The target is a bacterial glycosyltransferase family 2 protein.

Target sequence: MVALIPARNEGPRVGAVVRAALAHAERVVVVVNGCADDTAERAQDAGAEVISSEPGYARALARGYAHLRGQALVQLDADGQHPAAAIPALAAALDHADLVIGSRLLGDPGYAIPPLRRLGMTTLSAWLTALTGLKVRDTTSGLMALSPKAVSFFATDFPAEVADTNVLARAWRAGLVIAELPVPMSARDGGVELHRGLGGVTHGLRVLRLTWAEARGTPPAVKFY

Starting binder sequence: MSRRRYVARLILPADEASLATLANTARLIFGERFRGSSSSSDDRLEYRFENDDITVYAYGERSRSSDGLELVVFDVYVERR

Predicted complex (target, then binder):
């Protein structure tokens, strides 16, 4: 099993995340995407293979999927919020799905989320259901497993700038099998707060629009000159 | 005939695939409380959760991974009452 970790300015945390992931994965690949600190050096010192991408979370993921084309993987964030001990269960679940979401919201019923963030997550989940019929509770999780089929698909077909609920709609439209697996959150006294996702109303509206475009089959084209 | 609509696949460790766990999971997914019941056979679990508005069906099959991990794979359906 390979662990994929997109990282930007996580020097204080990435080494511990890499070491924890190596307890459960044969390889760890860290994708540095616009770091101004020692993230790459700390990741390499901890035993990771380090590659780089253009700045941006979606671009880091796309680079990682291209690098690992045809291989199964478990992705997790570099901030230490995701339990690496979940990797074996997520990997085993790939026998039954192409994309397995490690669901914080299903794994810890007492997990405390700020009310505005809870509203945003509930809205995105409801929107995905309205567009696709799927019930996915944790649509913004950075913890998930991908089958070789899913990795090969995303290696050549992945959103350029935003990787959130819209990725689930793209996977659904491509016929990839999506599942949720509850993951207990043990890192922060049940009060785990992920910084990414719904950091702003503008981002949330963008994700809603992009998820709609994905479900209709009309995502924005990537433009480079 | 069938008014059941597929909505989710849930994958749980076999030791966490109890009626109580699935009832709580259904409450979290649907935002509603349910009365639950179950039946099982050799390698298949069937859970039903209902309230005044909807019935939720969870059909589970046991699976053993190559690493010896035992999972239950649930396909979840919903039907309006």
């Amino acid at each position: 099993m390979v662990a994929l970790i997109p990282a930007r300015n996580e020097g204080p945390r990435v080494g511990a995340v890499v070491r924890a992931a190596l307890a459960h994965a044969e390889r760890v690949v860290v994708v540095v995407n616009g770091c101004a600190d020692d993230t790459a050096e700390r990741a390499q010192d901890a035993g990771a293979e380090v590659i780089s991408s253009e700045p941006g979370y979606a671009r880091a993921l796309a680079r990682g999927y291209a690098h690992l084309r045809g291989q199964a993987l478990v992705q997790l964030d570099a901030d230490g919020q995701h339990p690496a001990a979940a990797i074996p269960a997520l990997a085993a679940a790939l026998d039954h799905a192409d994309l397995v979401i490690g669901s914080r919201l299903l794994g810890d019923p007492g997990y405390a989320i700020p009310p505005l963030r809870r509203l945003g997550m509930t809205t995105l989940s409801a929107w995905l259901t309205a567009l696709t019929g799927l019930k996915v509770r944790d649509t913004t999780s950075g913890l998930m497993a991908l089958s070789p089929k899913a990795v090969s698909f995303f290696a050549t077909d992945f959103p350029a700038e935003v990787a959130d609920t819209n990725v689930l709609a793209r996977a659904w439209r491509a016929g990839l099998v999506i599942a949720e697996l509850p993951v207990p959150m043990s890192a922060r006294d049940g009060g785990v707060e992920l910084h990414r996702g719904l950091g702003g109303v503008t981002h949330g509206l963008r994700v809603l629009r992009l998820t709609w475009a994905e479900a209709r089959g009309t995502p924005p084209a990537v433009k480079f000159y | 005939m069938s008014r059941r609509r597929y909505v989710a696949r849930l994958i749980l460790p076999a030791d966490e695939a109890s009626l109580a766990t699935l009832a709580n999971t259904a409450r979290l997914i649907f935002g509603e409380r349910f009365r639950g019941s179950s039946s099982s056979s050799d390698d298949r679990l069937e859970y039903r959760f209902e309230n005044d508005d909807i019935t939720v069906y969870a059909y589970g099959e046991r699976s053993r991974s190559s690493d010896g991990l035992e999972l239950v794979v649930f396909d979840v359906y919903v039907e309006r009452r």

The structures and outcomes below were computed rather than measured, so they are plausible predictions that remain unverified.

The first variant made I11A and L12A in the binder's first strand. I11 had rested against target A93, A179 and L181, and L12 against target P182. It ranked far worse than the starting design, which remained the parent. The model could not place it reliably, probably because the alanines left too little hydrophobic surface to anchor the strand.

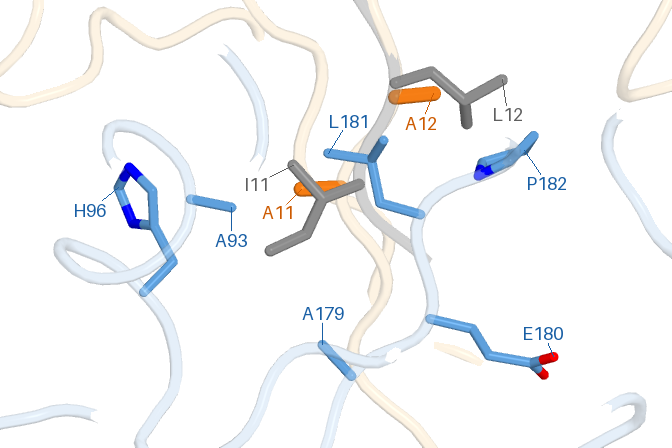
I11A and L12A overlaid on the parent's pose near target A93, A179, L181 and P182, with old side chains gray, new ones orange and target residues blue. Throughout, dashed lines are the polar contacts of just the one model drawn; some don't hold up in repeat predictions, and the text doesn't count them.

Next came A8Q, R9Y and I29L. A8 had touched target K135, I29 had touched L106 and K135, and R9 had lain against V177 and A179 while hydrogen bonding to the H96 backbone. This variant ranked worse. Q8 gained hydrogen bonds to target K135 and E180, but Y9 lost the H96 bond and L29 left L106. The cost could not be assigned to any one substitution.

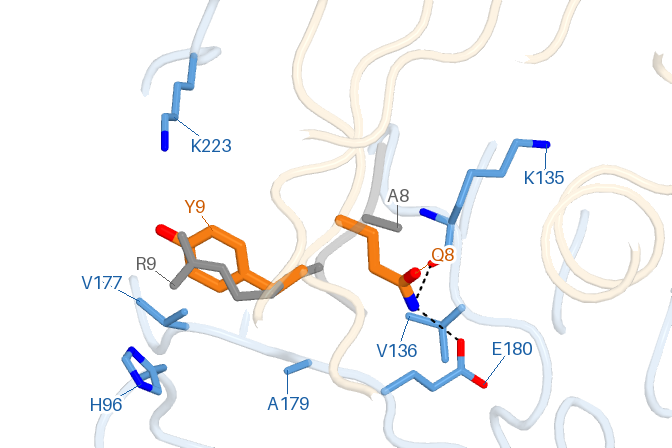
R9Y and A8Q with target H96, K135, V177, A179 and E180.

V7S and I11M changed two residues whose backbones paired with the target, at K135 and E180 respectively. The result was far inferior by the score. Both pairings survived, but M11 touched target A93 and H96 and no longer reached A179 or L181. Branched isoleucine may fit that patch better, though serine's weaker preference for strands could also have mattered.

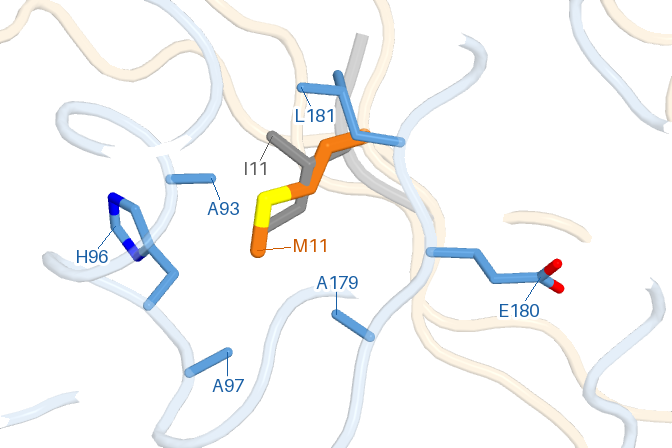
I11M with target A93, H96, A179 and L181.

R27A replaced a binder helix residue with no consistent target contact, while L71D replaced a fifth-strand leucine lying against target A92. The pair ranked far worse and had no reliable placement. A carboxylate facing a nonpolar helix surface was the likelier problem, although it was not tested alone.

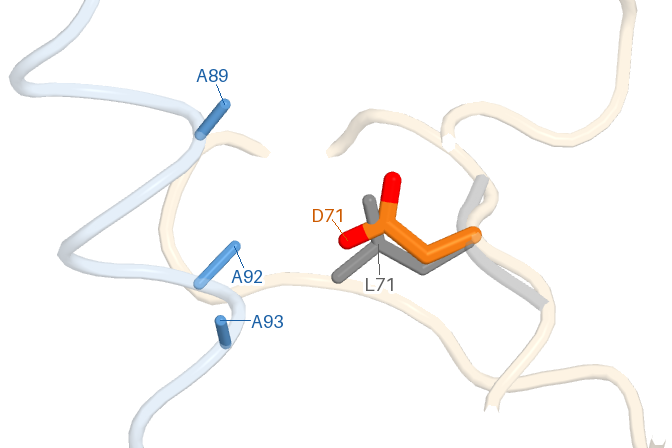
L71D overlaid on the parent's pose beside target A89, A92 and A93.

L12Y and P13L altered the binder's contact with target P182 and a neighbor that had no regular contact. This variant ranked better and became the parent. Y12 stayed against P182, L13 grazed target A89, and binder L69 moved from A89 to P88. Aromatic rings pack well against proline, and removing the binder's own proline may have relaxed the strand, so either could have helped.

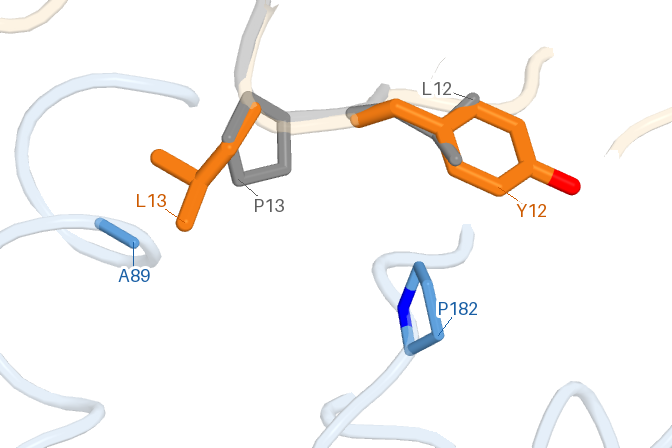
L12Y and P13L with target A89 and P182.

N24R, T25D and L28E all lay in the binder's first helix. N24 had made no lasting contact, T25 had only brushed target L106, and L28 had leaned on it. The variant was superior by the score, and all three were carried forward into the new parent. E28 formed salt bridges with target R118 and R137, touched L105 and L106, and hydrogen bonded to R137 through its backbone. D25 contacted L106 and bonded to the G107 backbone, which R24 barely reached. Placing an acid between two arginines was a plausible source of the gain.

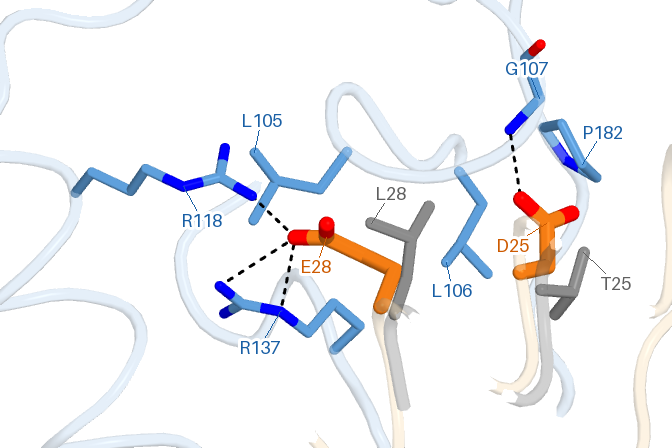
L28E and T25D with target L105, L106, G107, R118 and R137.

Y6N and S63N followed. Y6 had skimmed target G133 and L134, and S63, in the fourth strand, had hydrogen bonded to target H96. They ranked far worse than the parent. N63 still touched H96 but without the bond, and binder R5 lost its bond to the G133 backbone. Serine may suit the histidine better, or two asparagines may have weakened the binder's sheet.

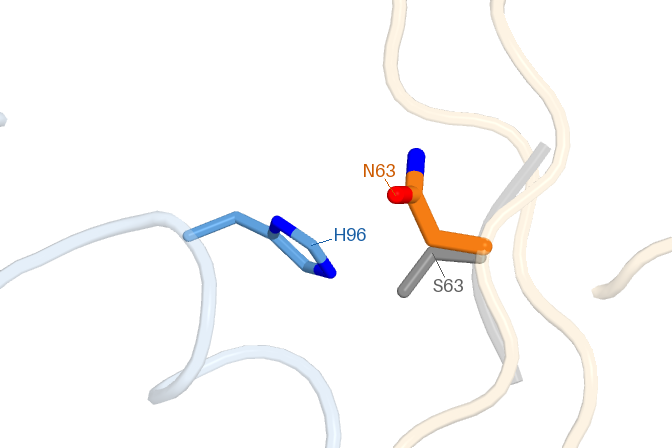
S63N beside target H96.

R9M, Y12W and D25G changed the residues that met the target's H96 backbone, P182 and G107 backbone, respectively. This combination was far inferior by the score, and the model found no dependable arrangement for it. Glycine could have destabilized the helix, or tryptophan could have been too large, but the effects were not separable.

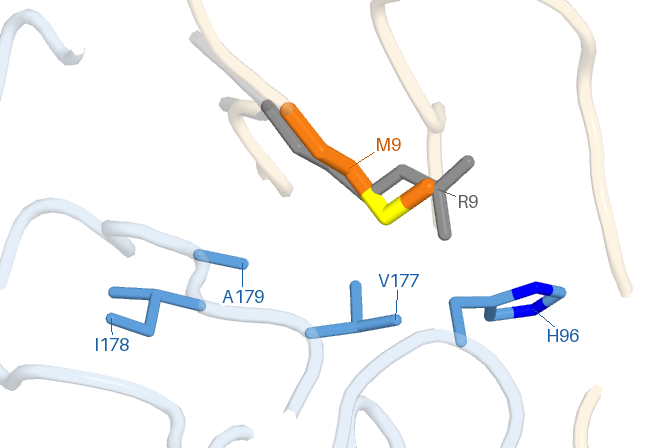
R9M overlaid on the parent's pose near target H96, V177 and A179.

V7I, E28F and S63L replaced the valine against target K135, the glutamate between R118 and R137, and the serine bonded to H96. The variant ranked far worse. I7 kept the valine's contacts, whereas F28 retained only its backbone bond to R137 and L63 could not hydrogen bond to H96. Losing these polar side-chain partnerships probably contributed.

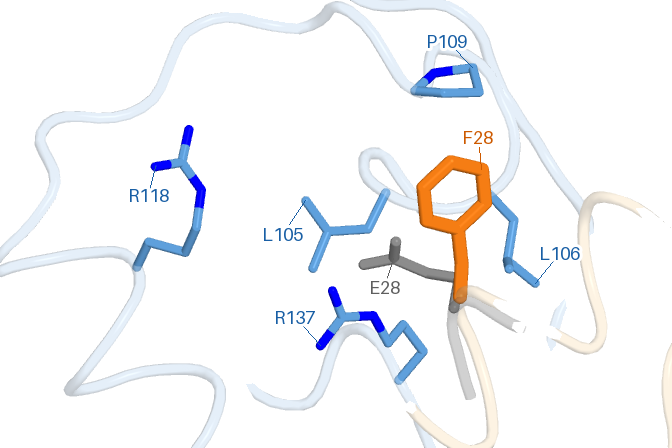
E28F with target L105, L106, R118 and R137.

Another variant combined E28N, at the salt bridges, with F30Y and V73I, where the old residues had touched target K135 and H96, respectively. It too ranked far worse. Y30 and I73 kept those contacts, while N28 bonded to the target's G107 backbone and formed neither salt bridge. A new hydrogen bond apparently did not make up for the missing charge.

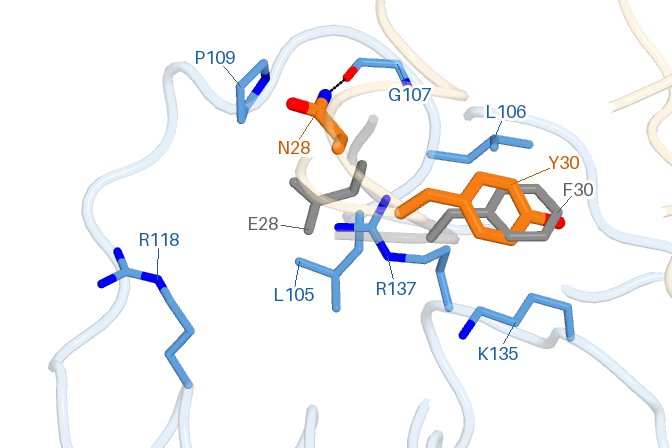
E28N and F30Y with target G107, R118, K135 and R137.

A8H enlarged a residue touching target K135, and L45A trimmed a third-strand residue without a stable target contact. The ranking hardly moved, so the parent was retained. H8 hydrogen bonded to target E180 and the K135 backbone and also touched V136 and A179. These extra contacts brought no net gain, perhaps because burying polar groups or shortening L45 offset them.

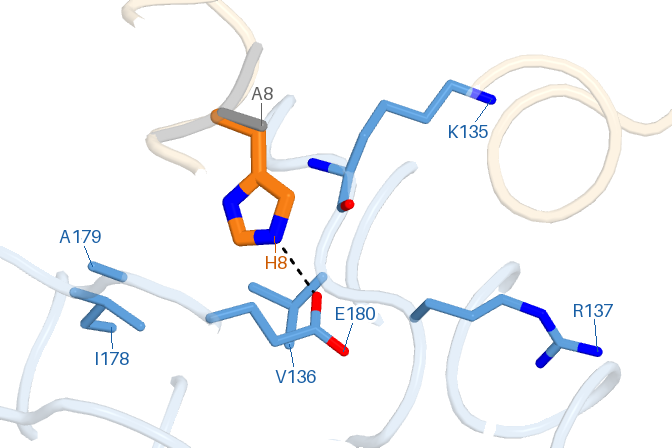
A8H with target K135, V136, A179 and E180.

R9S removed the side chain bonded to the target's H96 backbone, and L71M changed the leucine against target A92. The variant was about level with the parent and was not adopted. S9 kept its A179 contact and backbone pairing with E180, while M71 reached both A92 and A93. This suggested that the arginine's bond was dispensable, unless methionine compensated, and so probably did not alone explain the earlier results with R9Y and R9M.

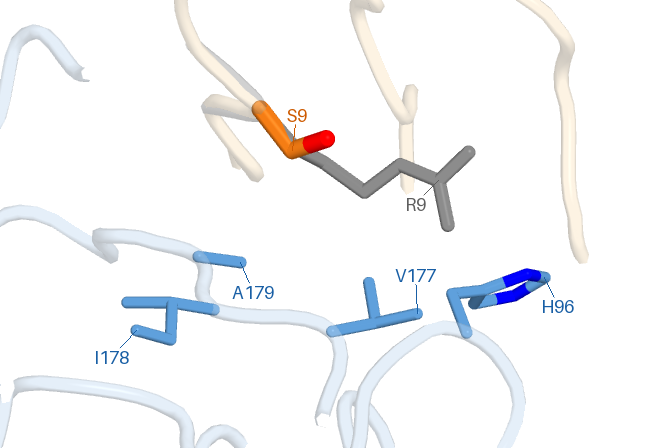
R9S with target H96, V177 and A179.

D25S, I29F and F30Y returned to the binder's helix, where D25 had bonded to target G107, I29 had touched L106 and K135, and F30 had touched K135. By the score, this variant was far inferior. S25 bonded to the L106 backbone instead, F29 traded L106 for V136 and R137, and Y30 stayed on K135. The unchanged E28 lost its L106 contact and backbone bond to R137, suggesting that the helix sat less well.

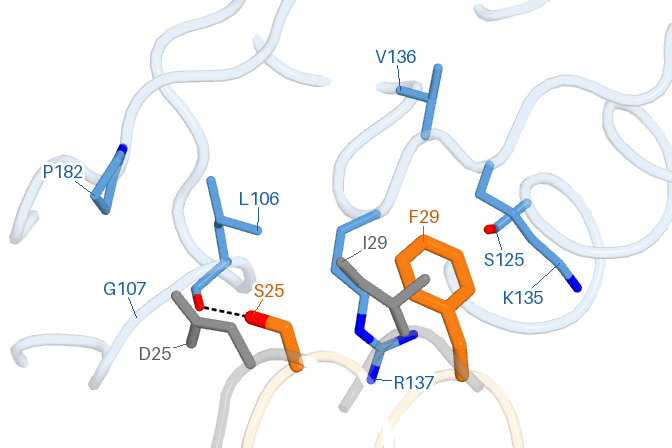
I29F and D25S with target L106, G107, K135, V136 and R137.

D42E and I54M changed binder positions with no persistent target contact, and L69E replaced a leucine against target P88 and A92. Together they ranked about the same, leaving the parent in place. E69 kept both contacts, possibly through its methylene groups while its charge stayed exposed to water.

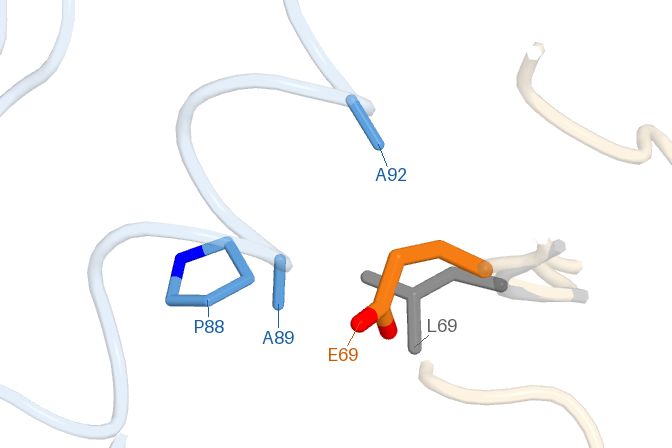
L69E with target P88, A89 and A92.

V7Y enlarged the valine against target K135, and E28D shortened the acid bridging target R118 and R137. This variant ranked far worse. Y7 kept the backbone pairing, but D28 made only slight contact with R137 and neither salt bridge. Binder I29 also lost L106, and F30 lost K135. Aspartate was probably too short, although tyrosine's bulk may have contributed.

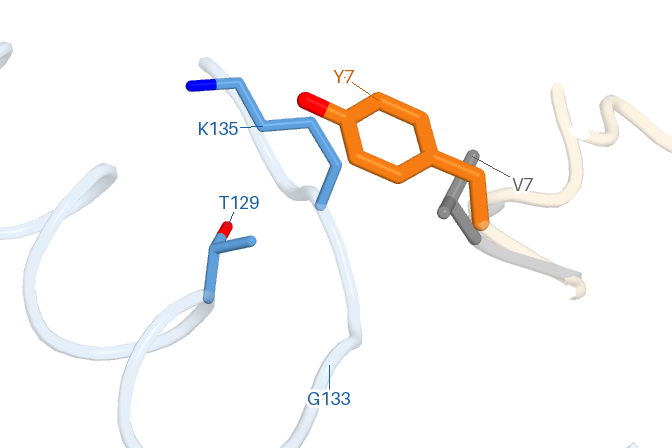
V7Y with target T129, G133 and K135.

V7R, Y12L and L71F altered the residues against target K135, P182 and A92, respectively. The variant was far inferior by the score, and the binder shifted on the target. R7 bonded to the target's G133 backbone, L12 stayed on P182, and F71 spread across A89, A92 and A93. Meanwhile binder R5 lost its G133 bond, D25 its G107 bond and E28 its close packing against R137. The larger side chains may have displaced the binder.

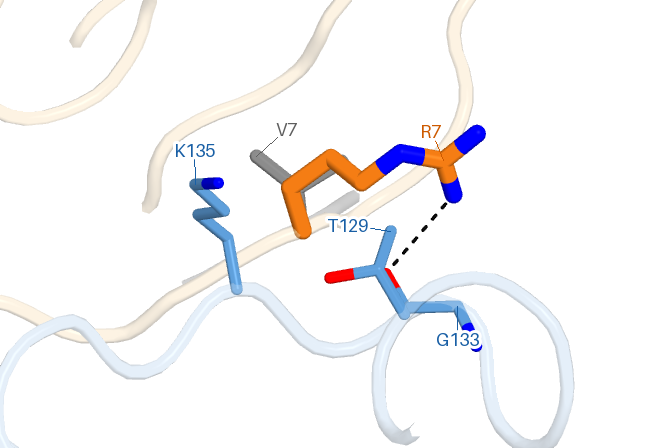
V7R with target T129, G133 and K135.

The best design overall carried L12Y, P13L, N24R, T25D and L28E. It ranked far better than the start and had a confidently predicted interface.

Final binder sequence: MSRRRYVARLIYLADEASLATLARDAREIFGERFRGSSSSSDDRLEYRFENDDITVYAYGERSRSSDGLELVVFDVYVERR

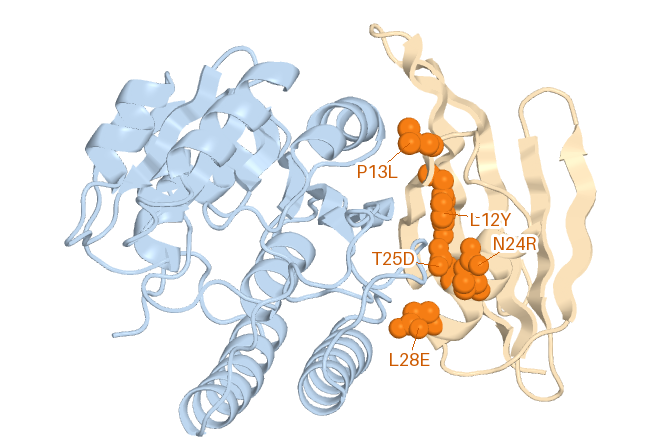
The final complex, with the target pale blue, the binder pale orange and side chains that differ from the start as orange spheres.

Since substitutions were always tested in groups, preferences at single positions are inferences. The predictions favor a binder strand whose backbone pairs with target K135 through position 7 and with E180 through positions 9 and 11. On that strand they favor valine at 7, isoleucine at 11 against A93, A179 and L181, and tyrosine at 12 against P182, followed by leucine.

In the binder's helix, they favor glutamate at 28, with both the charge and the length to reach target R118 and R137. Aspartate at 25 suits the G107 backbone, while I29 and F30 cover L106 and K135. Facing the target's helix, the preferred set is a hydrogen-bonding serine at 63 and valine at 73 beside H96, with leucine or methionine at 71 against A92. Binder positions 8, 9 and 69 appear more forgiving.

The predictions argue against shrinking 11 and 12 together, putting an acid or a ring at 71, adding bulk at 7, or shortening or neutralizing E28. New contacts elsewhere did not make up for such changes.